Interviewer: The target is a DUF1364 domain-containing protein: MIKSKKIRESARGEDCTLRVSANCQDGETVVFCHLNTWFRGVGLKSPDLFGVYACYECHLLLDKSQVEFQDQLRALTETQMKLYDKGLLVVK

The starting design is an 87-residue minibinder: GVREKFKKIFKKFVKKDPKTKEELADIQEDMVDDATDLFKDEKDDDDDDDDDDEIKKQVLAMAAAVNLVLIAALNGNGSDPTVEIVD

A model of the two together, with the target as the first chain:
Amino acid sequence: MIKSKKIRESARGEDCTLRVSANCQDGETVVFCHLNTWFRGVGLKSPDLFGVYACYECHLLLDKSQVEFQDQLRALTETQMKLYDKGLLVVK
Amino acid sequence: GVREKFKKIFKKFVKKDPKTKEELADIQEDMVDDATDLFKDEKDDDDDDDDDDEIKKQVLAMAAAVNLVLIAALNGNGSDPTVEIVD
Repeated sequence: MIKSKKIRESARGEDCTLRVSANCQDGETVVFCHLNTWFRGVGLKSPDLFGVYACYECHLLLDKSQVEFQDQLRALTETQMKLYDKGLLVVK
Repeated sequence: GVREKFKKIFKKFVKKDPKTKEELADIQEDMVDDATDLFKDEKDDDDDDDDDDEIKKQVLAMAAAVNLVLIAALNGNGSDPTVEIVD
């Protein structure tokens, strides 16, 4: 299982993509969180393909399974585009 | 069944050909709505068993794959893109 240090470090200062907590705050507390997902069977080799930028408060809700599926899916798509724009996700 | 509907969503969205990031974002929004609707037709109460969690994990993984295909289309890579995470 491969996890990128560059991706984890890229989260600081980013927008929170979950945006589900009343105390949601972009920026300083944002980390890269892996969703609880299953990536075998689709040819994807890294759990970093299934992560979201999330602030501290929204991350706590995610860990408690209190983020709705729609919000997880939206945040996933937004985070993948941010990684692509930063050159951290490359398509060959 | 749910698996059949999910395959139709996957096929519908991998065929899209966005020319701009704005078109890609619109397509992604539609995909999120369609995938979410798969679970809004469920009539179960809060039974919350592990089988529903497995299906949701599978939908997330397939959504990630669709996103990568759409990004590849935006780059002009055609079918069979390879995705790489920068280490």

How does it sit?

Designer: Every structure and binding effect here is computed, with nothing measured in an assay. The binder's second and third helices cover a largely hydrophobic surface that includes target Phe69, Leu73, Met81 and Tyr84. Its C-terminal strand pairs with the target's strand at Val90 and Lys92.

Interviewer: Take binder valine 32 to tyrosine with aspartate 87 to tyrosine. Helpful, harmful or neutral?

Designer: Very harmful, by prediction. Binder Val32 rests against target Leu73 and Arg74, and binder Asp87 has a backbone hydrogen bond with target Lys6. A ring may be too bulky at 32, but the variant cannot be placed reliably, and either mutation could be responsible.

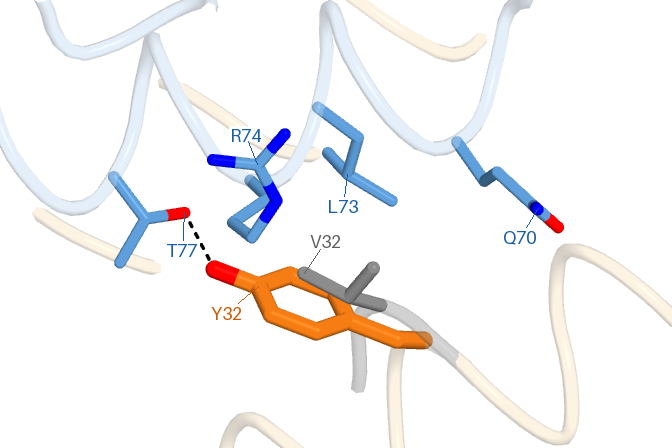
Valine 32 to tyrosine, with the old side chain gray, the new one orange, and target Gln70, Leu73, Arg74 and Thr77 blue. In every panel, a dashed line is a polar contact in that particular model; the text goes by what most predictions agree on, which may be fewer bonds.

Interviewer: Should I worry about methionine 31 to arginine with methionine 62 to glutamine?

Designer: Yes, predicted binding is far worse. The methionines only graze target Thr77 and Val42, respectively, and the variant has no dependable pose. Polar replacements might disturb the binder's own packing, but those light contacts don't explain the loss.

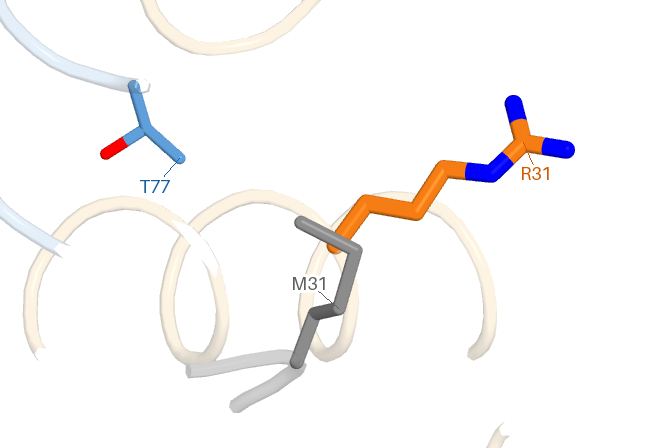
Methionine 31 to arginine, overlaid on the earlier design's pose near target Thr77.

Interviewer: Does aspartate 33 to serine compromise recognition?

Designer: No, modelled recognition is unaffected. The aspartate brushes target Gln70 and the serine makes no lasting contact, so little seems to be at stake.

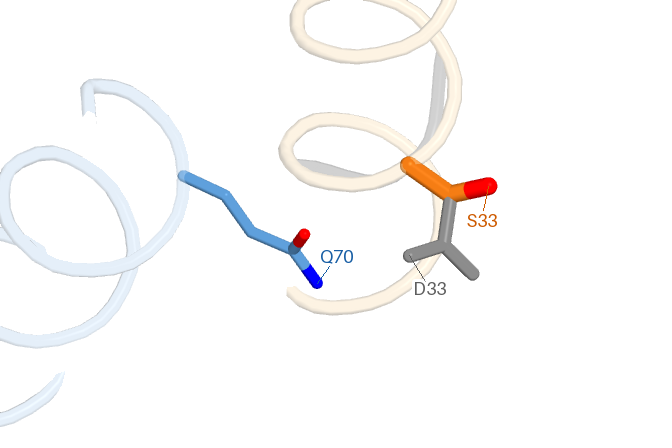
Aspartate 33 to serine, beside target Gln70.

Interviewer: Is valine 86 to glutamine predicted to strengthen binding?

Designer: No, it appears comparable. Glutamine keeps the backbone hydrogen bonds with target Ser4 and Leu88, still leans on Leu88, and also reaches target Val90. Bonding through the backbone may explain the tolerance. The starting design remains the baseline.

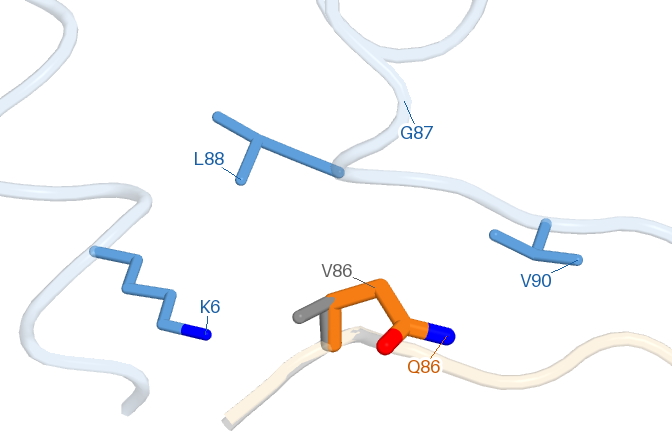
Valine 86 to glutamine, with target Lys6, Gly87, Leu88 and Val90.

Interviewer: Is asparagine 75 to alanine with valine 83 to isoleucine an improvement?

Designer: Yes, a predicted improvement, and both mutations enter the baseline. Binder Ala75 gives up a hydrogen bond to target Tyr84 but stays against the ring, while binder Ile83 keeps its contact with target Leu89. Both now reach target Val91, which binder Ile71 lets go. Binder Ala63 and Ala64 also pick up target Leu73 and Leu76. Better hydrophobic packing is a plausible cause, though neither mutation can take sole credit.

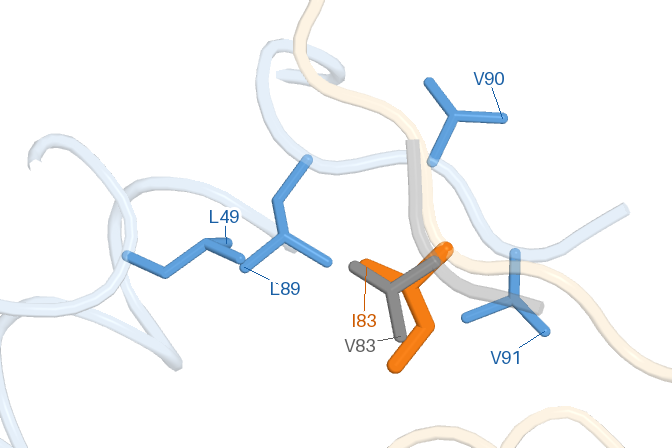
Valine 83 to isoleucine, with target Leu49, Leu89, Val90 and Val91.

Interviewer: How would you rate phenylalanine 39 to tyrosine, glutamate 54 to methionine, isoleucine 71 to valine and proline 81 to alanine together?

Designer: Neutral in the prediction, so none is kept. Binder Tyr39 still meets target Phe69, while positions 54 and 81 make little or no contact either way. The shorter binder Val71 keeps target Tyr84 but loses Gln80 and Met81. A new contact between binder Ile85 and target Leu89 may partly compensate.

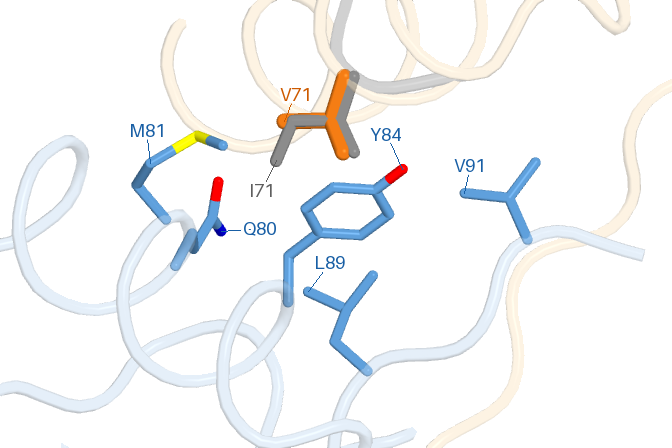
Isoleucine 71 to valine, near target Gln80, Met81 and Tyr84.

Interviewer: Does recognition suffer with valine 32 to isoleucine and aspartate 87 to glutamine?

Designer: No, it is expected to stay level, and the baseline stands. Binder Ile32 touches target Leu73 and Arg74 just as valine does. Binder Gln87 loses the backbone hydrogen bond with target Lys6 and only skims the target's N-terminus.

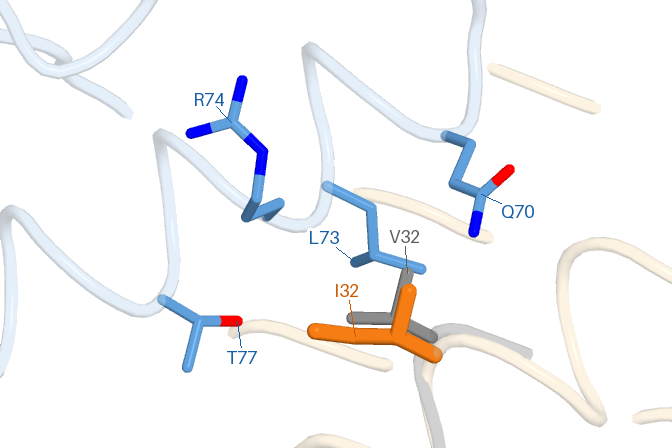
Valine 32 to isoleucine, with target Gln70, Leu73, Arg74 and Thr77.

Interviewer: Could aspartate 80 to glutamate compromise recognition?

Designer: No, the computed effect is neutral. Neither acidic side chain holds a contact with the target from this loop.

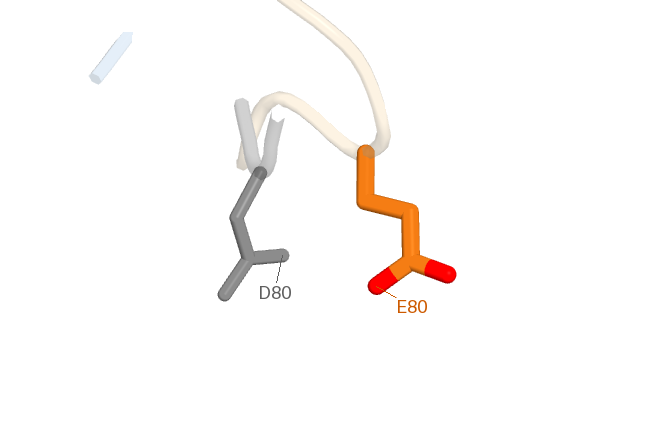
Aspartate 80 to glutamate, with no target residue close enough to draw.

Interviewer: Should the variant with threonine 36 to histidine and isoleucine 83 to leucine bind more strongly?

Designer: No, it is predicted to bind more weakly and is set aside. Binder His36 adds a hydrogen bond to its existing neighbour, target Gln70, but binder Leu83 keeps target Val91 while losing Leu89. The helices also shed contacts with target Val42, Leu73 and Arg74. Isoleucine's branching may suit the strand better, although the histidine could be to blame.

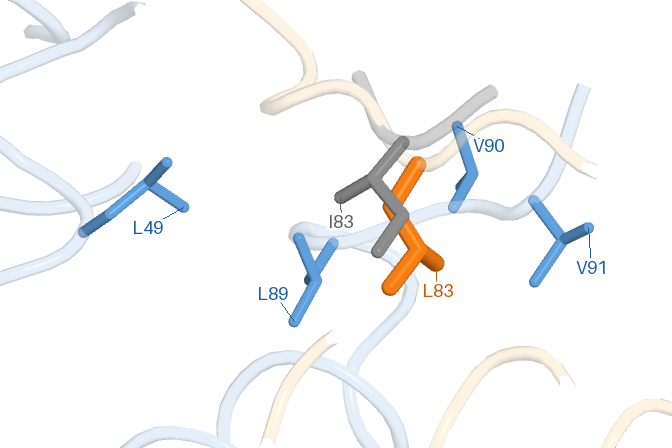
Isoleucine 83 to leucine, with target Leu49, Leu89, Val90 and Val91.

Interviewer: Does leucine 74 to tyrosine improve on the baseline?

Designer: Yes, modelled binding improves, and the mutation is carried forward. Leucine hardly reaches target Met81, whereas tyrosine lies against target Tyr84, so contact between the rings probably helps. Elsewhere, binder Lys57 gains a backbone hydrogen bond with target Trp38, although binder Gln28 and Leu68 lose touch with target Thr77 and Leu89.

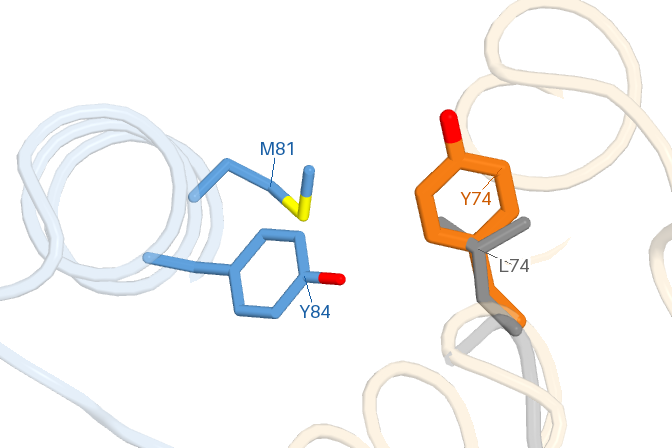
Leucine 74 to tyrosine, beside target Met81 and Tyr84.

Interviewer: Does phenylalanine 39 to valine help, hurt or do neither?

Designer: Neither, by prediction, so the baseline stays. Valine still reaches target Phe69, suggesting that a ring is unnecessary here. The backbone bond between binder Lys57 and target Trp38 disappears at no evident cost.

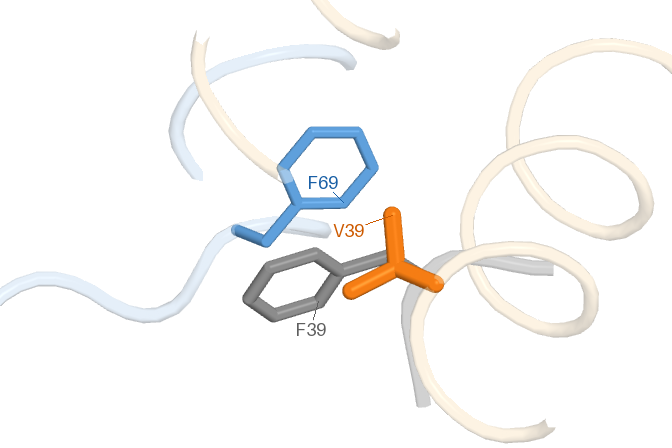
Phenylalanine 39 to valine, beside target Phe69.

Interviewer: Is leucine 60 to phenylalanine cause for concern?

Designer: No, it should leave predicted binding about the same. The ring keeps target Leu35, Phe69 and Leu73, and trades Thr37 for Gln72 and Leu76. Meanwhile binder Lys57 loses target Asn36 and Thr37, perhaps cancelling any gain. Leucine stays.

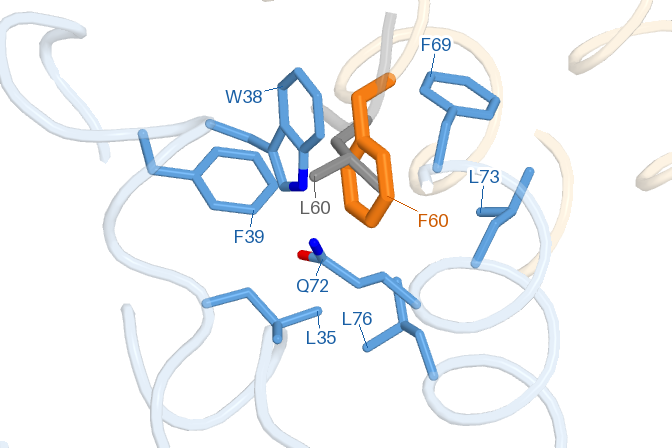
Leucine 60 to phenylalanine, among target Leu35, Phe69, Gln72, Leu73 and Leu76.

Interviewer: Do alanine 35 to methionine and alanine 75 to leucine compromise recognition?

Designer: Yes, severely in the prediction. Binder Met35 turns a faint contact with target Leu73 into a fuller one, and binder Leu75 keeps target Tyr84 and Val91. However, the third helix loses its backbone bond with target Trp38 and contacts with Leu49 and Gln80. Extra bulk at either site may unseat it.

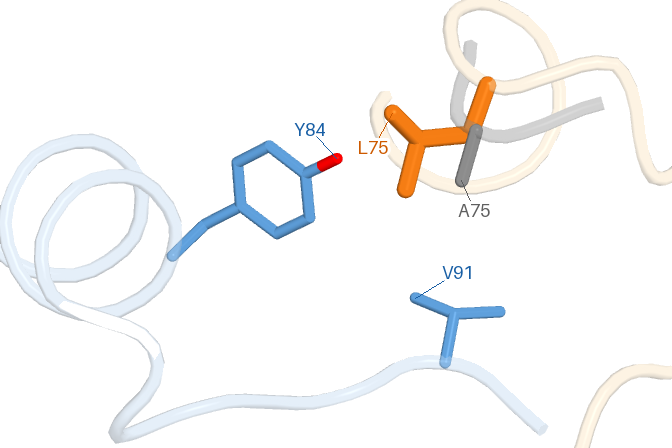
Alanine 75 to leucine, beside target Tyr84 and Val91.

Interviewer: Is the leucine 60 to isoleucine variant expected to bind more tightly?

Designer: No, it looks comparable and isn't kept. Isoleucine retains target Leu35, Thr37 and Phe69 but loses Leu73. Together with the phenylalanine result, this suggests that the site accepts several hydrophobic shapes.

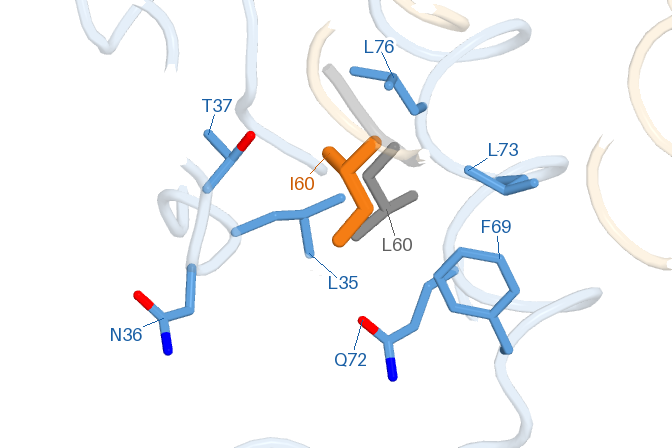
Leucine 60 to isoleucine, among target Leu35, Thr37, Phe69 and Leu73.

Interviewer: Take aspartate 26 to alanine, phenylalanine 39 to valine, glutamine 58 to glutamate and aspartate 87 to glutamine. Is that better than the baseline?

Designer: Yes, it is a computed improvement, and all four are kept. Binder position 87 goes from glancing contacts to a backbone hydrogen bond with target Lys6. Binder Val39 stays on target Phe69, now joined by binder Ala35. Binder position 26 still has no stable contact, and 58 still only grazes target Trp38. The cause is unclear, since binder Val39 is neutral alone and Gln87 also appears in a neutral pair.

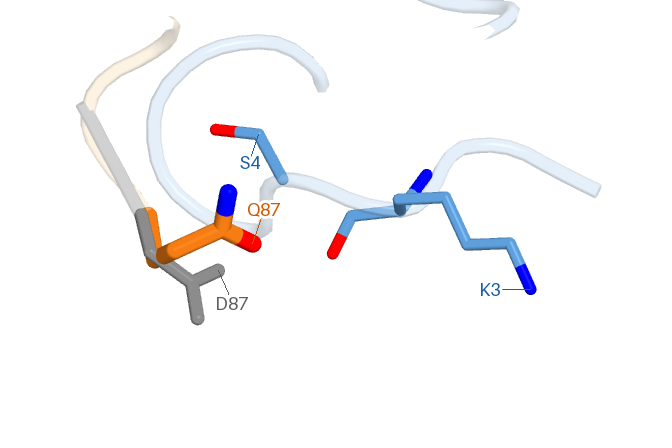
Aspartate 87 to glutamine, near target Lys3 and Ser4.

Interviewer: How do you rate arginine 3 to tyrosine, alanine 61 to leucine, methionine 62 to tyrosine and threonine 82 to serine?

Designer: They are predicted to hurt. Binder Leu61 reaches target Phe50 but gives up alanine's backbone hydrogen bond to target Thr37 and its packing against Trp38 and Val42. Binder Tyr62 loses target Val42, binder Tyr3 loses a faint touch on target Gly41, and binder Ser82 keeps the backbone bond with target Lys92. Crowding at 61 and 62 is plausible, but no variant isolates it.

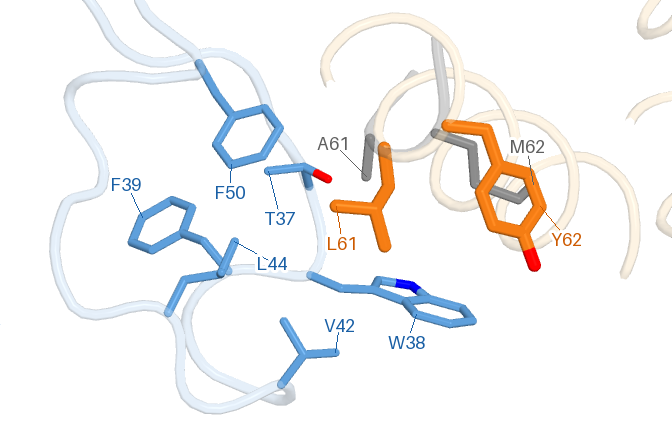
Alanine 61 to leucine and methionine 62 to tyrosine, near target Thr37, Trp38, Val42 and Phe50.

Interviewer: Which design comes out best?

Designer: The one with this sequence: GVREKFKKIFKKFVKKDPKTKEELAAIQEDMVDDATDLVKDEKDDDDDDDDDDEIKKEVLAMAAAVNLVLIAAYAGNGSDPTIEIVQ

It carries Ala26, Val39, Glu58, Tyr74, Ala75, Ile83 and Gln87. It is predicted to bind far better than the start, with a confidently modelled interface.

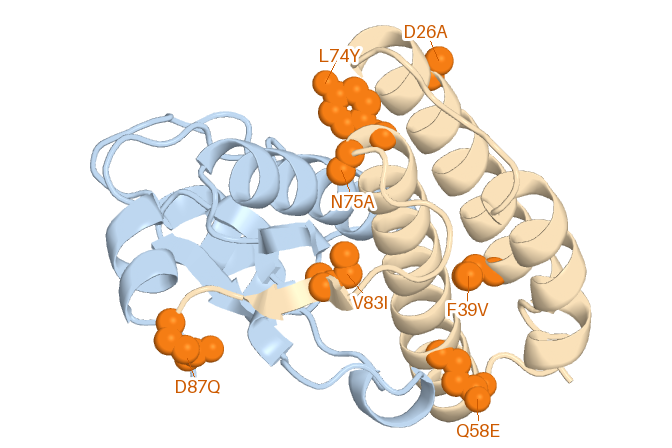
The final complex, with the target pale blue, the binder pale orange and side chains that differ from the start as orange spheres.

Interviewer: So what does this target want from a binder?

Designer: The predictions favor hydrophobic helix faces next to a paired strand. Binder position 60 suits a sizeable hydrophobic residue against target Leu35, Phe69 and Leu73, while valine suffices at binder 32 and 39. Around target Tyr84 and Val91, the preferred binder combination is Tyr74, a small Ala75 and a branched Ile83.

Binder positions 82, 84, 86 and 87 supply backbone hydrogen bonds. Binder Lys21 and Glu84 form salt bridges with target Asp85 and Lys92, and binder Asn67 hydrogen-bonds to target Gln80, though no variant tests those three.

The predictions argue against variants that put bulky residues at binder 32, 35, 61 or 75, or replace the methionines at 31 and 62. Those warnings come from combined mutations, so each position is only a suspect.